The starting design is a helical minibinder of 92 residues, modelled against a DtxR family iron (metal) dependent repressor from Eubacteriales. Every structure and outcome here is computed, and none is confirmed by experiment.

Target sequence: MDNNTITPSLENYLKTIYLLHKADSSVRLIDIAERMSVSKPSANRAVAELSEKGFVEHEKFGPIRLTDQGIATAQKLLAKFDTIKRFLMNVLKLSEALAVSEACVLEHTIQDVTLNQMAALI

Starting design: SESFSERMERLIREISRLVQEGRLREAMRLAKRLERELDEDYERQLEEIGDGEESEKARRELEEQYESRKYRIKRLQDLIILRMIRQKEEQQ

Predicted starting complex, target first:
């Protein structure tokens, strides 16, 4: 597994950090833990790993910031989720609740070639 | 006997049906029940794995699975909340 691959859990953290930044200019560790409904130590470990991989920066006593790589990756992940959800709803005619639930699983495993074919059929 | 994974998928399908039928309070109660069952299942599995250094990888993998499942349930709860807000606004 290469250095730039992150787990489904870390992808969810990255998307959450991105969305928090869109709603507020300052994102702290406790904001992430509360939004994810996880312990602060768990959120801290996730942020440390994202920082090690170059997606965020967390300076001593400072807020958490997304790097350019982090922003680009979060945007790709959110677009991927949206494409999957719309395919499930519009092509497969699933209810929105089921489409959201299924997209949360599929977004972490589906390959780019499959995603592109899904997008073409919307 | 049904595994937790099988039960989770079954409850998600039931929640989806309730939302589609507009039974939003029932859907939310069930989503909250599922979240509690996920938390209890996680605690049970942590107890089974133990605290030793040899088990650290297994604990991390379990935690990551738990967090992914929790995220999925929270997203479903968020959808239900948004539908409740819209339903209330339409009645006013």
């Amino acid at each position: 597994m290469d250095n730039n691959t992150i787990t489904p859990s870390l992808e969810n953290y990255l998307k959450t950090i991105y969305l928090l930044h869109k709603a507020d200019s300052s994102v702290r560790l406790i904001d992430i833990a509360e939004r994810m409904s996880v312990s602060k130590p768990s959120a801290n470990r996730a942020v440390a790993e994202l920082s090690e991989k170059g997606f965020v920066e967390h300076e001593k006593f400072g807020p958490i910031r997304l790097t350019d790589q982090g922003i680009a990756t979060a945007q790709k992940l959110l677009a991927k989720f949206d494409t999957i959800k719309r395919f499930l709803m519009n092509v497969l005619k699933l209810s929105e609740a089921l489409a959201v639930s299924e997209a949360c699983v599929l977004e972490h495993t589906i390959q780019d070639v499959t995603l592109n074919q899904m997008a073409a059929l919307i | 006997s049904e595994s937790f994974s099988e039960r989770m998928e079954r409850l998600i399908r039931e929640i989806s049906r309730l939302v589609q039928e507009g039974r939003l309070r029932e859907a939310m109660r069930l989503a909250k029940r599922l979240e509690r069952e996920l938390d209890e299942d996680y605690e049970r599995q942590l107890e089974e794995i133990g605290d030793g250094e040899e088990s650290e990888k297994a604990r991390r993998e379990l935690e990551e699975q738990y967090e992914s499942r929790k995220y999925r349930i929270k997203r479903l709860q968020d959808l239900i909340i948004l539908r409740m807000i819209r339903q209330k606004e339409e009645q006013q």

The binder's third helix spans two target patches. At one, binder Glu63, Glu64, Glu67, Lys70, Tyr71 and Lys74 meet the target's Thr7 to Tyr13 and Met36 to Arg45 stretches. At the other, binder Arg72, Arg75, Leu76 and Leu79 lie along the target helix from Glu96 to Val105. Ser16 and Val19, on the binder's first helix, reach the start of that same target helix.

## Design 1: position 19

The predicted consequence of tryptophan in place of Val19 is greatly weakened binding. Valine rests against target Ala97, whereas the variant has no reliable placement on the target. The large indole ring probably needs more room than this spot offers.

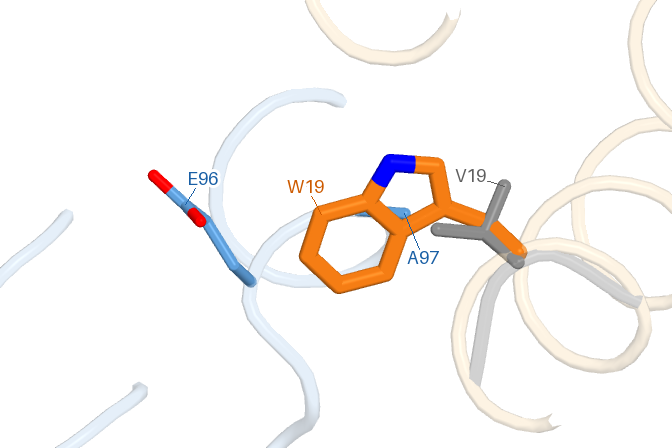
Tryptophan in place of Val19, laid onto the earlier pose near target Glu96 and Ala97, with the old side chain gray, the new one orange and target residues blue. Only one of the repeated predictions is pictured each time, with dashes for its possible hydrogen bonds; the description keeps to bonds found in a majority of the models.

## Design 2: position 72

With phenylalanine in place of Arg72, modelled binding deteriorates sharply. Arginine hydrogen-bonds to target Ser101, including its backbone, and lies against Cys104 and Val105. Phenylalanine cannot donate those bonds, which may be why no dependable pose emerges.

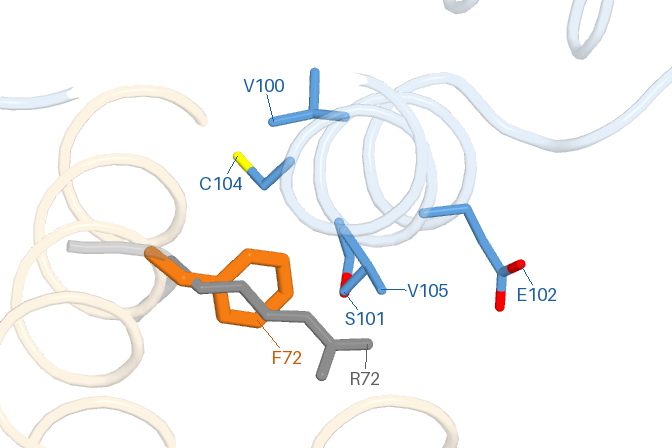
Phenylalanine in place of Arg72, laid onto the earlier pose beside target Ser101, Cys104 and Val105.

## Design 3: position 79

Introduce glutamine in place of Leu79 and the prediction is a steep decline in binding. Leucine covers target Glu96 and Ala97; with glutamine, the arrangement of the complex becomes uncertain. A polar amide seems a poor substitute for this nonpolar contact.

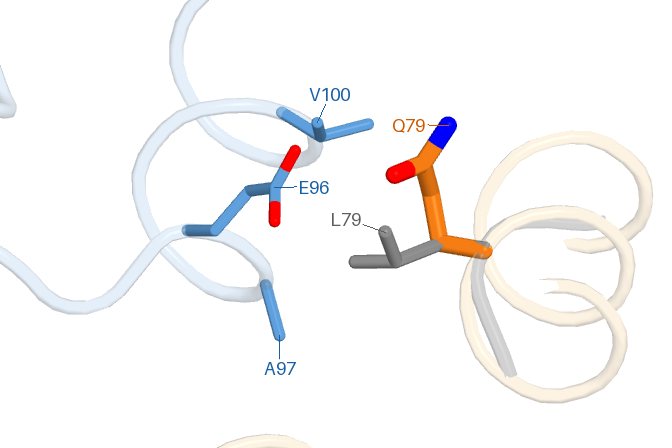
Glutamine in place of Leu79, laid onto the earlier pose near target Glu96, Ala97 and Val100.

## Design 4: position 16

Isoleucine in place of Ser16 is expected to leave the binder holding the target less tightly. Serine hydrogen-bonds to target Ser95 and touches Leu98. Isoleucine meets Glu96 and Ala97 instead, and the binder takes a different pose, suggesting that the branched side chain does not fit the original one.

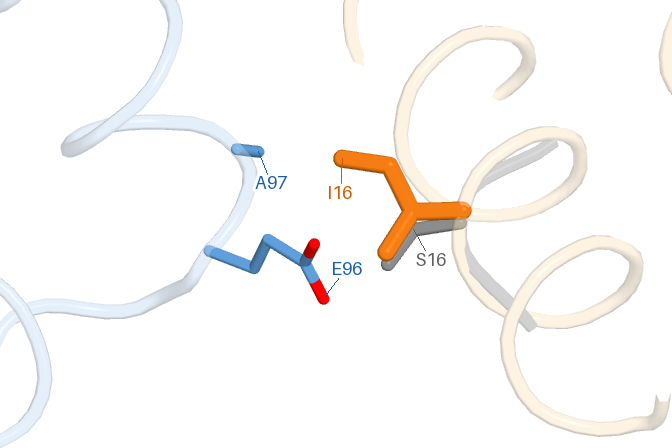
Isoleucine in place of Ser16 near target Glu96 and Ala97, with the old binder laid onto the new pose.

## Design 5: positions 16 and 70

Against the best design so far, still the starting one, glutamine in place of Ser16 with arginine in place of Lys70 loses heavily on predicted affinity. Serine's bond to target Ser95 and lysine's contact with Ser37 give way to an unsettled complex. Crowding at position 16 is plausible, but the swaps cannot be judged separately.

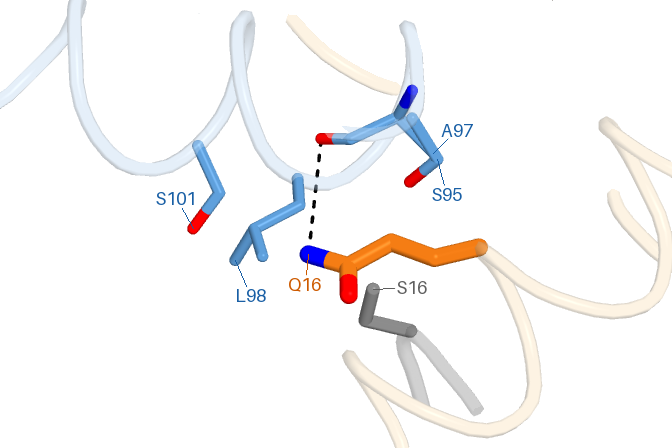
Glutamine in place of Ser16, with target Ser95, Ala97, Leu98 and Ser101.

## Design 6: position 71

The variant with serine in place of Tyr71 is computed to engage the target far less strongly than the best design so far. Tyrosine's ring lies against target Asn12 and Met36. Serine is probably too short to fill that space, and the binder finds no convincing position.

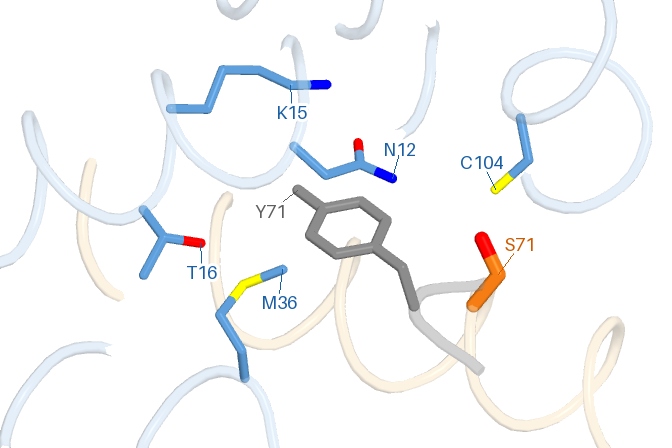
Serine in place of Tyr71, with target Asn12, Lys15 and Met36.

## Design 7: positions 72 and 76

The modelled consequence of aspartate in place of Arg72 and asparagine in place of Leu76 is much weaker binding. The pair removes arginine's bonding group from target Ser101 and leucine's nonpolar surface from Ala97, and no trustworthy pose remains. Either change could be responsible.

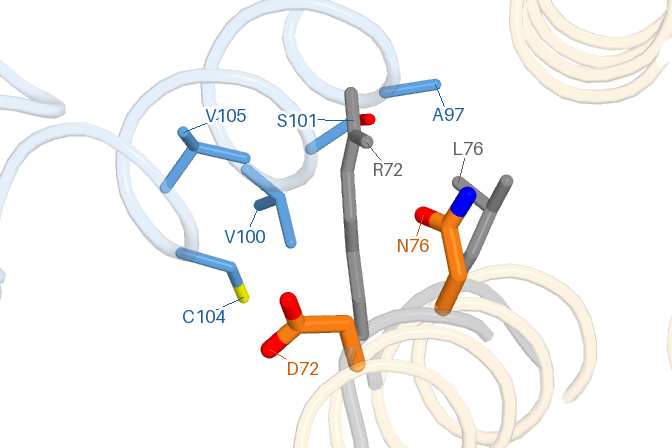
Aspartate in place of Arg72 and asparagine in place of Leu76, laid onto the earlier pose near target Ala97, Ser101 and Cys104.

## Design 8: position 75

With glutamine in place of Arg75, predicted binding improves greatly. Arginine touches target Cys104 but holds its positive charge close to target Arg35. Neutral glutamine keeps the Cys104 contact, so relief of repulsion is the likely benefit. Elsewhere, binder Glu64 gains a hydrogen bond to the backbone of target Ser9 and no longer sits near the like-charged Glu49. Binder Arg72 settles against Ser101, while Tyr71 leaves Met36. This becomes the best design so far.

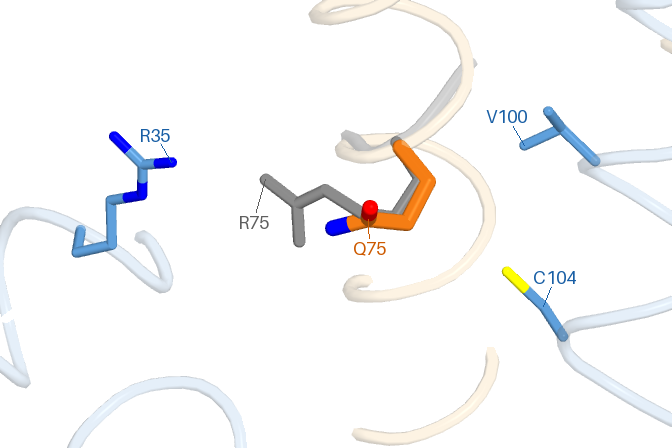
Glutamine in place of Arg75, with target Arg35, Val100 and Cys104.

## Design 9: position 20

Introduce glutamate in place of Gln20 and the result is an improvement in computed binding. Glutamine only grazes target Ser95, while glutamate rests against it. A negative charge often suits the start of a helix, where Ser95 lies, although this small change in contact does not establish the cause. The swap is carried forward alongside Gln75.

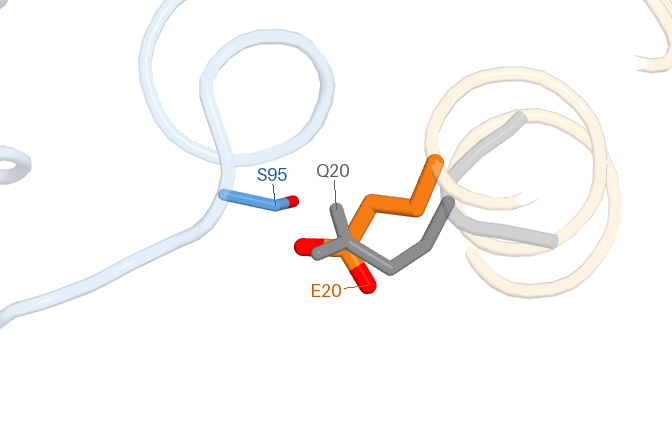
Glutamate in place of Gln20, beside target Ser95.

## Design 10: position 83

Lysine in place of Arg83 is predicted to leave the binder holding the target about as tightly. Both side chains form a salt bridge with target Glu96, so either positive group appears to serve. Arg83 stays.

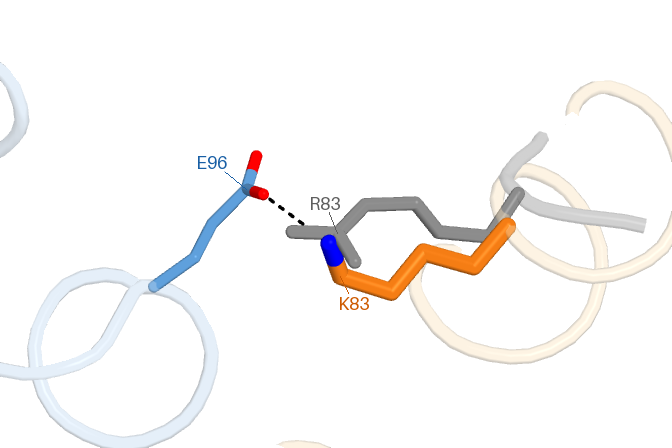
Lysine in place of Arg83, beside target Glu96.

## Design 11: position 25

Against the best design so far, glutamate in place of Arg25 roughly ties on modelled affinity. Neither residue makes lasting contact with the target from this spot on the binder's second helix, which probably explains why reversing the charge matters so little. The swap is not kept.

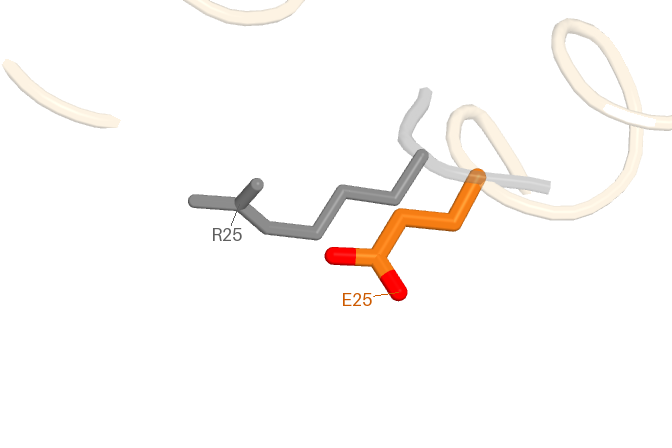
Glutamate in place of Arg25, with no target residue near enough to draw.

## Design 12: positions 16 and 68

The variant with alanine in place of Ser16 and valine in place of Ser68 is expected to engage the target more strongly than the best design so far. Alanine gives up the hydrogen bond to target Ser95 but nestles against Ala97 and Leu98. Ser68 only brushes target Pro8, Ser9 and Asn12, whereas valine sits against Pro8 and Ser9. Binder Tyr71 loses its hydrogen bond and contact with target Lys15. Closer nonpolar packing may outweigh the lost bonds, though neither swap can be credited alone. Both are carried forward.

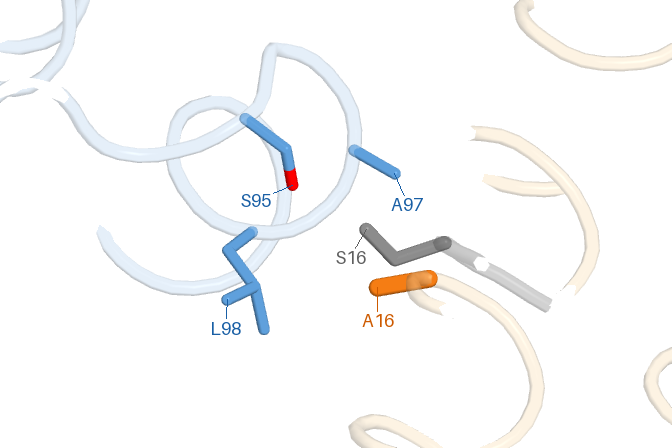
Alanine in place of Ser16, with target Ser95, Ala97 and Leu98.

## Design 13: positions 16 and 64

The computed consequence of tyrosine in place of both Ala16 and Glu64 is severely weakened binding. Alanine fits against target Ala97 and Leu98, and glutamate hydrogen-bonds to Thr7 and the Ser9 backbone. With the two rings, the binder has no well-defined pose. Crowding, lost bonds or both could account for it.

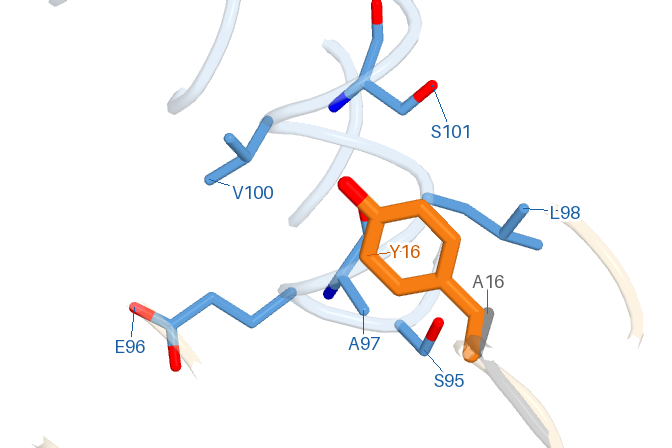
Tyrosine in place of Ala16, laid onto the earlier pose near target Ser95, Ala97, Leu98 and Ser101.

## Design 14: position 68

With glutamine in place of Val68, predicted binding remains comparable. Glutamine keeps the contact with target Pro8 but not Ser9, and binder Tyr71 regains its hydrogen bond to target Lys15. These changes may offset each other, and the position evidently need not be nonpolar. Val68 is retained.

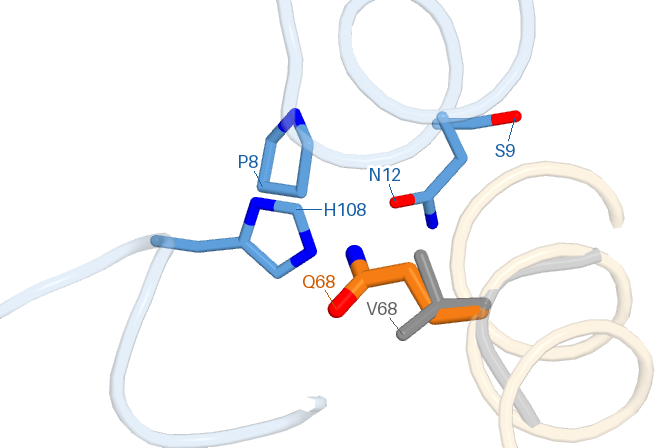
Glutamine in place of Val68, with target Pro8, Ser9, Asn12 and His108.

## Design 15: positions 19 and 72

Introduce alanine in place of Val19 and tyrosine in place of Arg72, and modelled binding falls a long way. By now valine scarcely reaches target Ala97, while arginine adds a salt bridge with Glu102 to its Ser101 bonds. The variant cannot be placed with confidence. Losing arginine is the likelier cause, given design 2, but alanine's share is unknown.

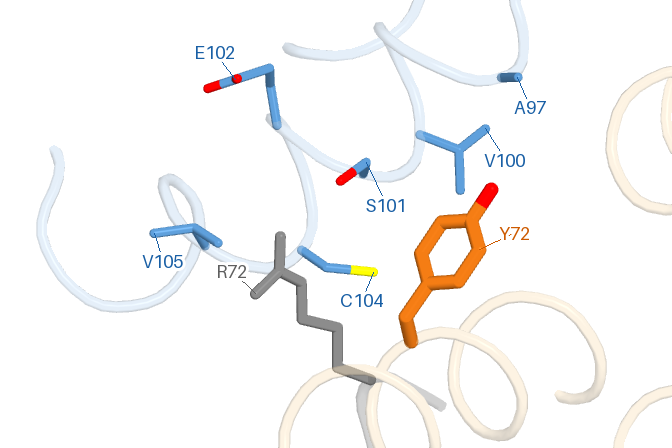
Tyrosine in place of Arg72, with target Ser101, Glu102, Cys104 and Val105.

## Design 16: position 74

Isoleucine in place of Lys74 is expected to leave the binder's grip on the target about the same. It touches target Ser37 as lysine does, but without the hydrogen bond. Binder Glu35 bonds to Ser37 instead, and binder Tyr71 to Lys15, perhaps making up the difference. Lys74 stays.

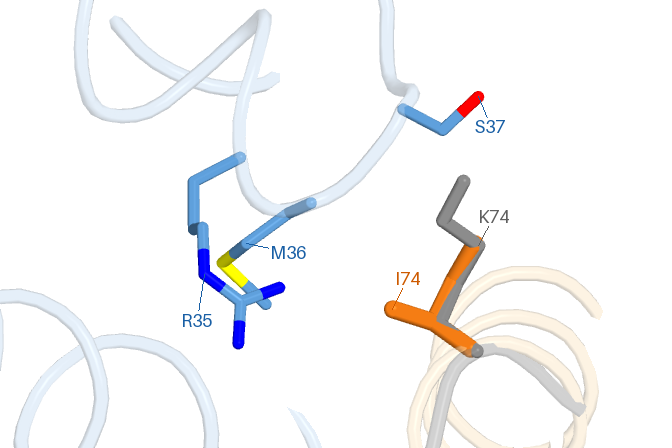
Isoleucine in place of Lys74, with target Arg35, Met36 and Ser37.

## Design 17: position 79

Against the best design so far, proline in place of Leu79 loses on predicted affinity. Leucine's contacts with target Glu96 and Ala97 disappear, as does binder Arg83's salt bridge to Glu96. Like glutamine, proline lacks leucine's long nonpolar side chain, and it may also distort the helix. The swap is dropped.

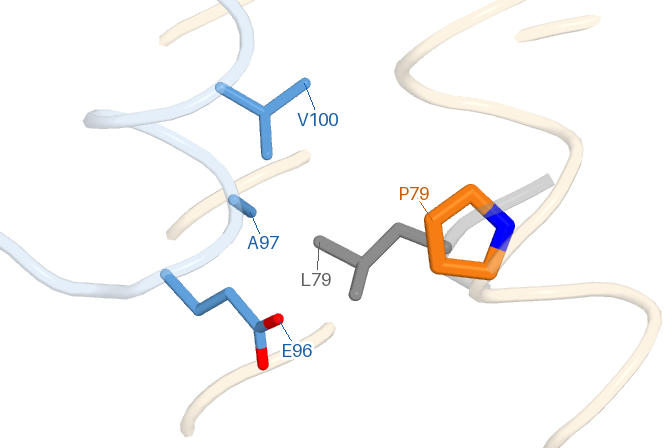
Proline in place of Leu79, with target Glu96, Ala97 and Val100.

## Design 18: positions 60 and 67

The variant with glutamate in place of Arg60 and leucine in place of Glu67 is modelled to engage the target about as strongly as the best design so far. Position 60 no longer puts a positive charge near target Arg45, but gains no steady contact. Glu67 hydrogen-bonds to target Ser9 and Tyr13 and touches Val38, whereas leucine only touches Ser9. Binder Glu64 trades its bond to Thr7 for another to Ser9, and binder Lys70 trades packing against Ser37 for a bond to its backbone. Gains and losses may cancel, and neither swap is kept.

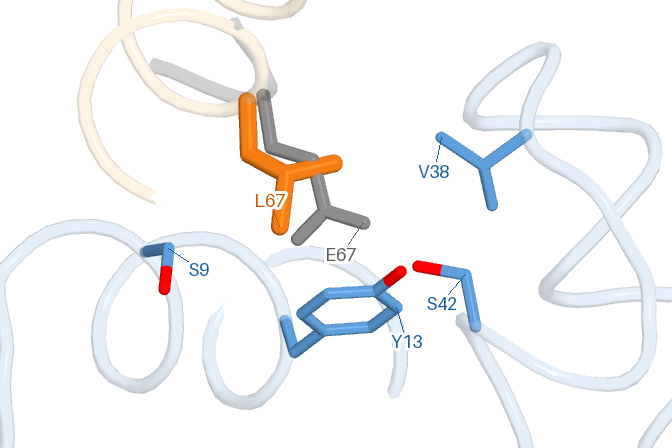
Leucine in place of Glu67, with target Ser9, Tyr13, Val38 and Ser42.

## Design 19: positions 71 and 72

The predicted consequence of asparagine in place of Tyr71 and isoleucine in place of Arg72 is far weaker binding. Asparagine replaces the ring's packing against target Asn12 and Cys104 with hydrogen bonds to Asn12 and His108. Isoleucine keeps only the Cys104 contact, giving up Ser101, Glu102 and Val105. Binder Glu64 also loses its bond to Thr7. A new bond from binder Glu35 to target Ser37 and the easing of like-charge pairings apparently cannot compensate. The two swaps' separate costs are unknown.

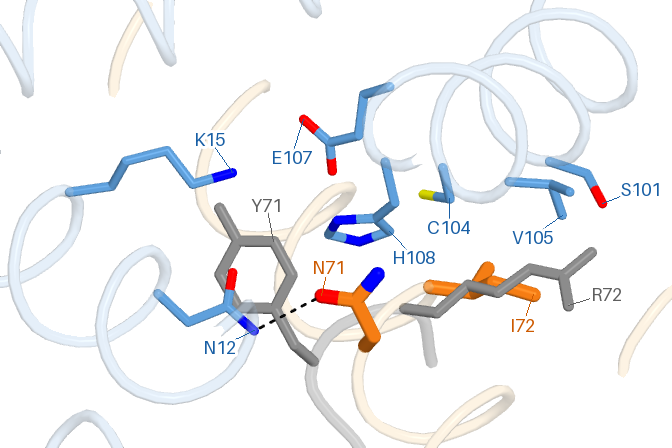
Asparagine in place of Tyr71 and isoleucine in place of Arg72, with target Asn12, Ser101, Cys104 and His108.

## What the predictions favor

The best overall is design 12, carrying Ala16, Glu20, Val68 and Gln75. Its interface is modelled with confidence, and its predicted binding is far better than the starting design's.

Final design: SESFSERMERLIREIARLVEEGRLREAMRLAKRLERELDEDYERQLEEIGDGEESEKARRELEEQYEVRKYRIKQLQDLIILRMIRQKEEQQ

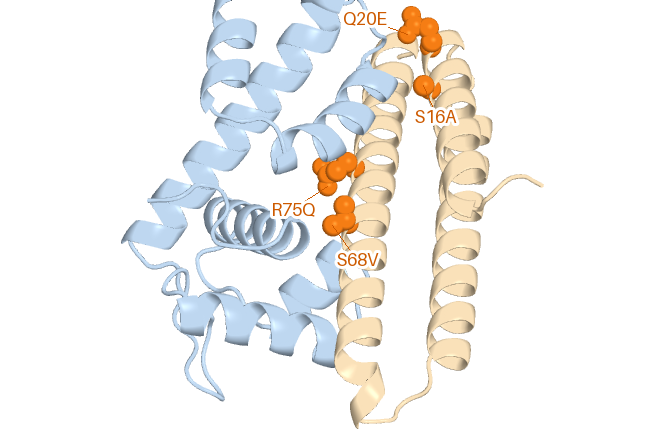
The final complex, with the target pale blue, the binder pale orange and side chains that differ from the start as orange spheres.

The predictions favor a core of arginine at binder position 72, bonding to target Ser101 and Glu102; tyrosine at 71, against Asn12 and Cys104; and leucine at 79, over Glu96 and Ala97. Every design that replaces one of these fares worse. Near target Arg35, neutral glutamine at 75 is strongly preferred to arginine. Position 16 appears to need a small side chain beside target Ala97 and Leu98, and glutamate is preferred to glutamine at 20, next to target Ser95.

Binder Glu63, Glu64, Leu76 and Asp78 also contribute contacts, though none is tested alone. There is more latitude at 68 (valine or glutamine), 74 (lysine or isoleucine), 83 (arginine or lysine) and the noncontacting position 25. Leucine at 67 is tolerated together with glutamate at 60.

The predictions argue against bulky side chains at binder positions 16 and 19, a positive charge at 75, glutamine or proline at 79, and giving up either the ring at 71 or the arginine at 72.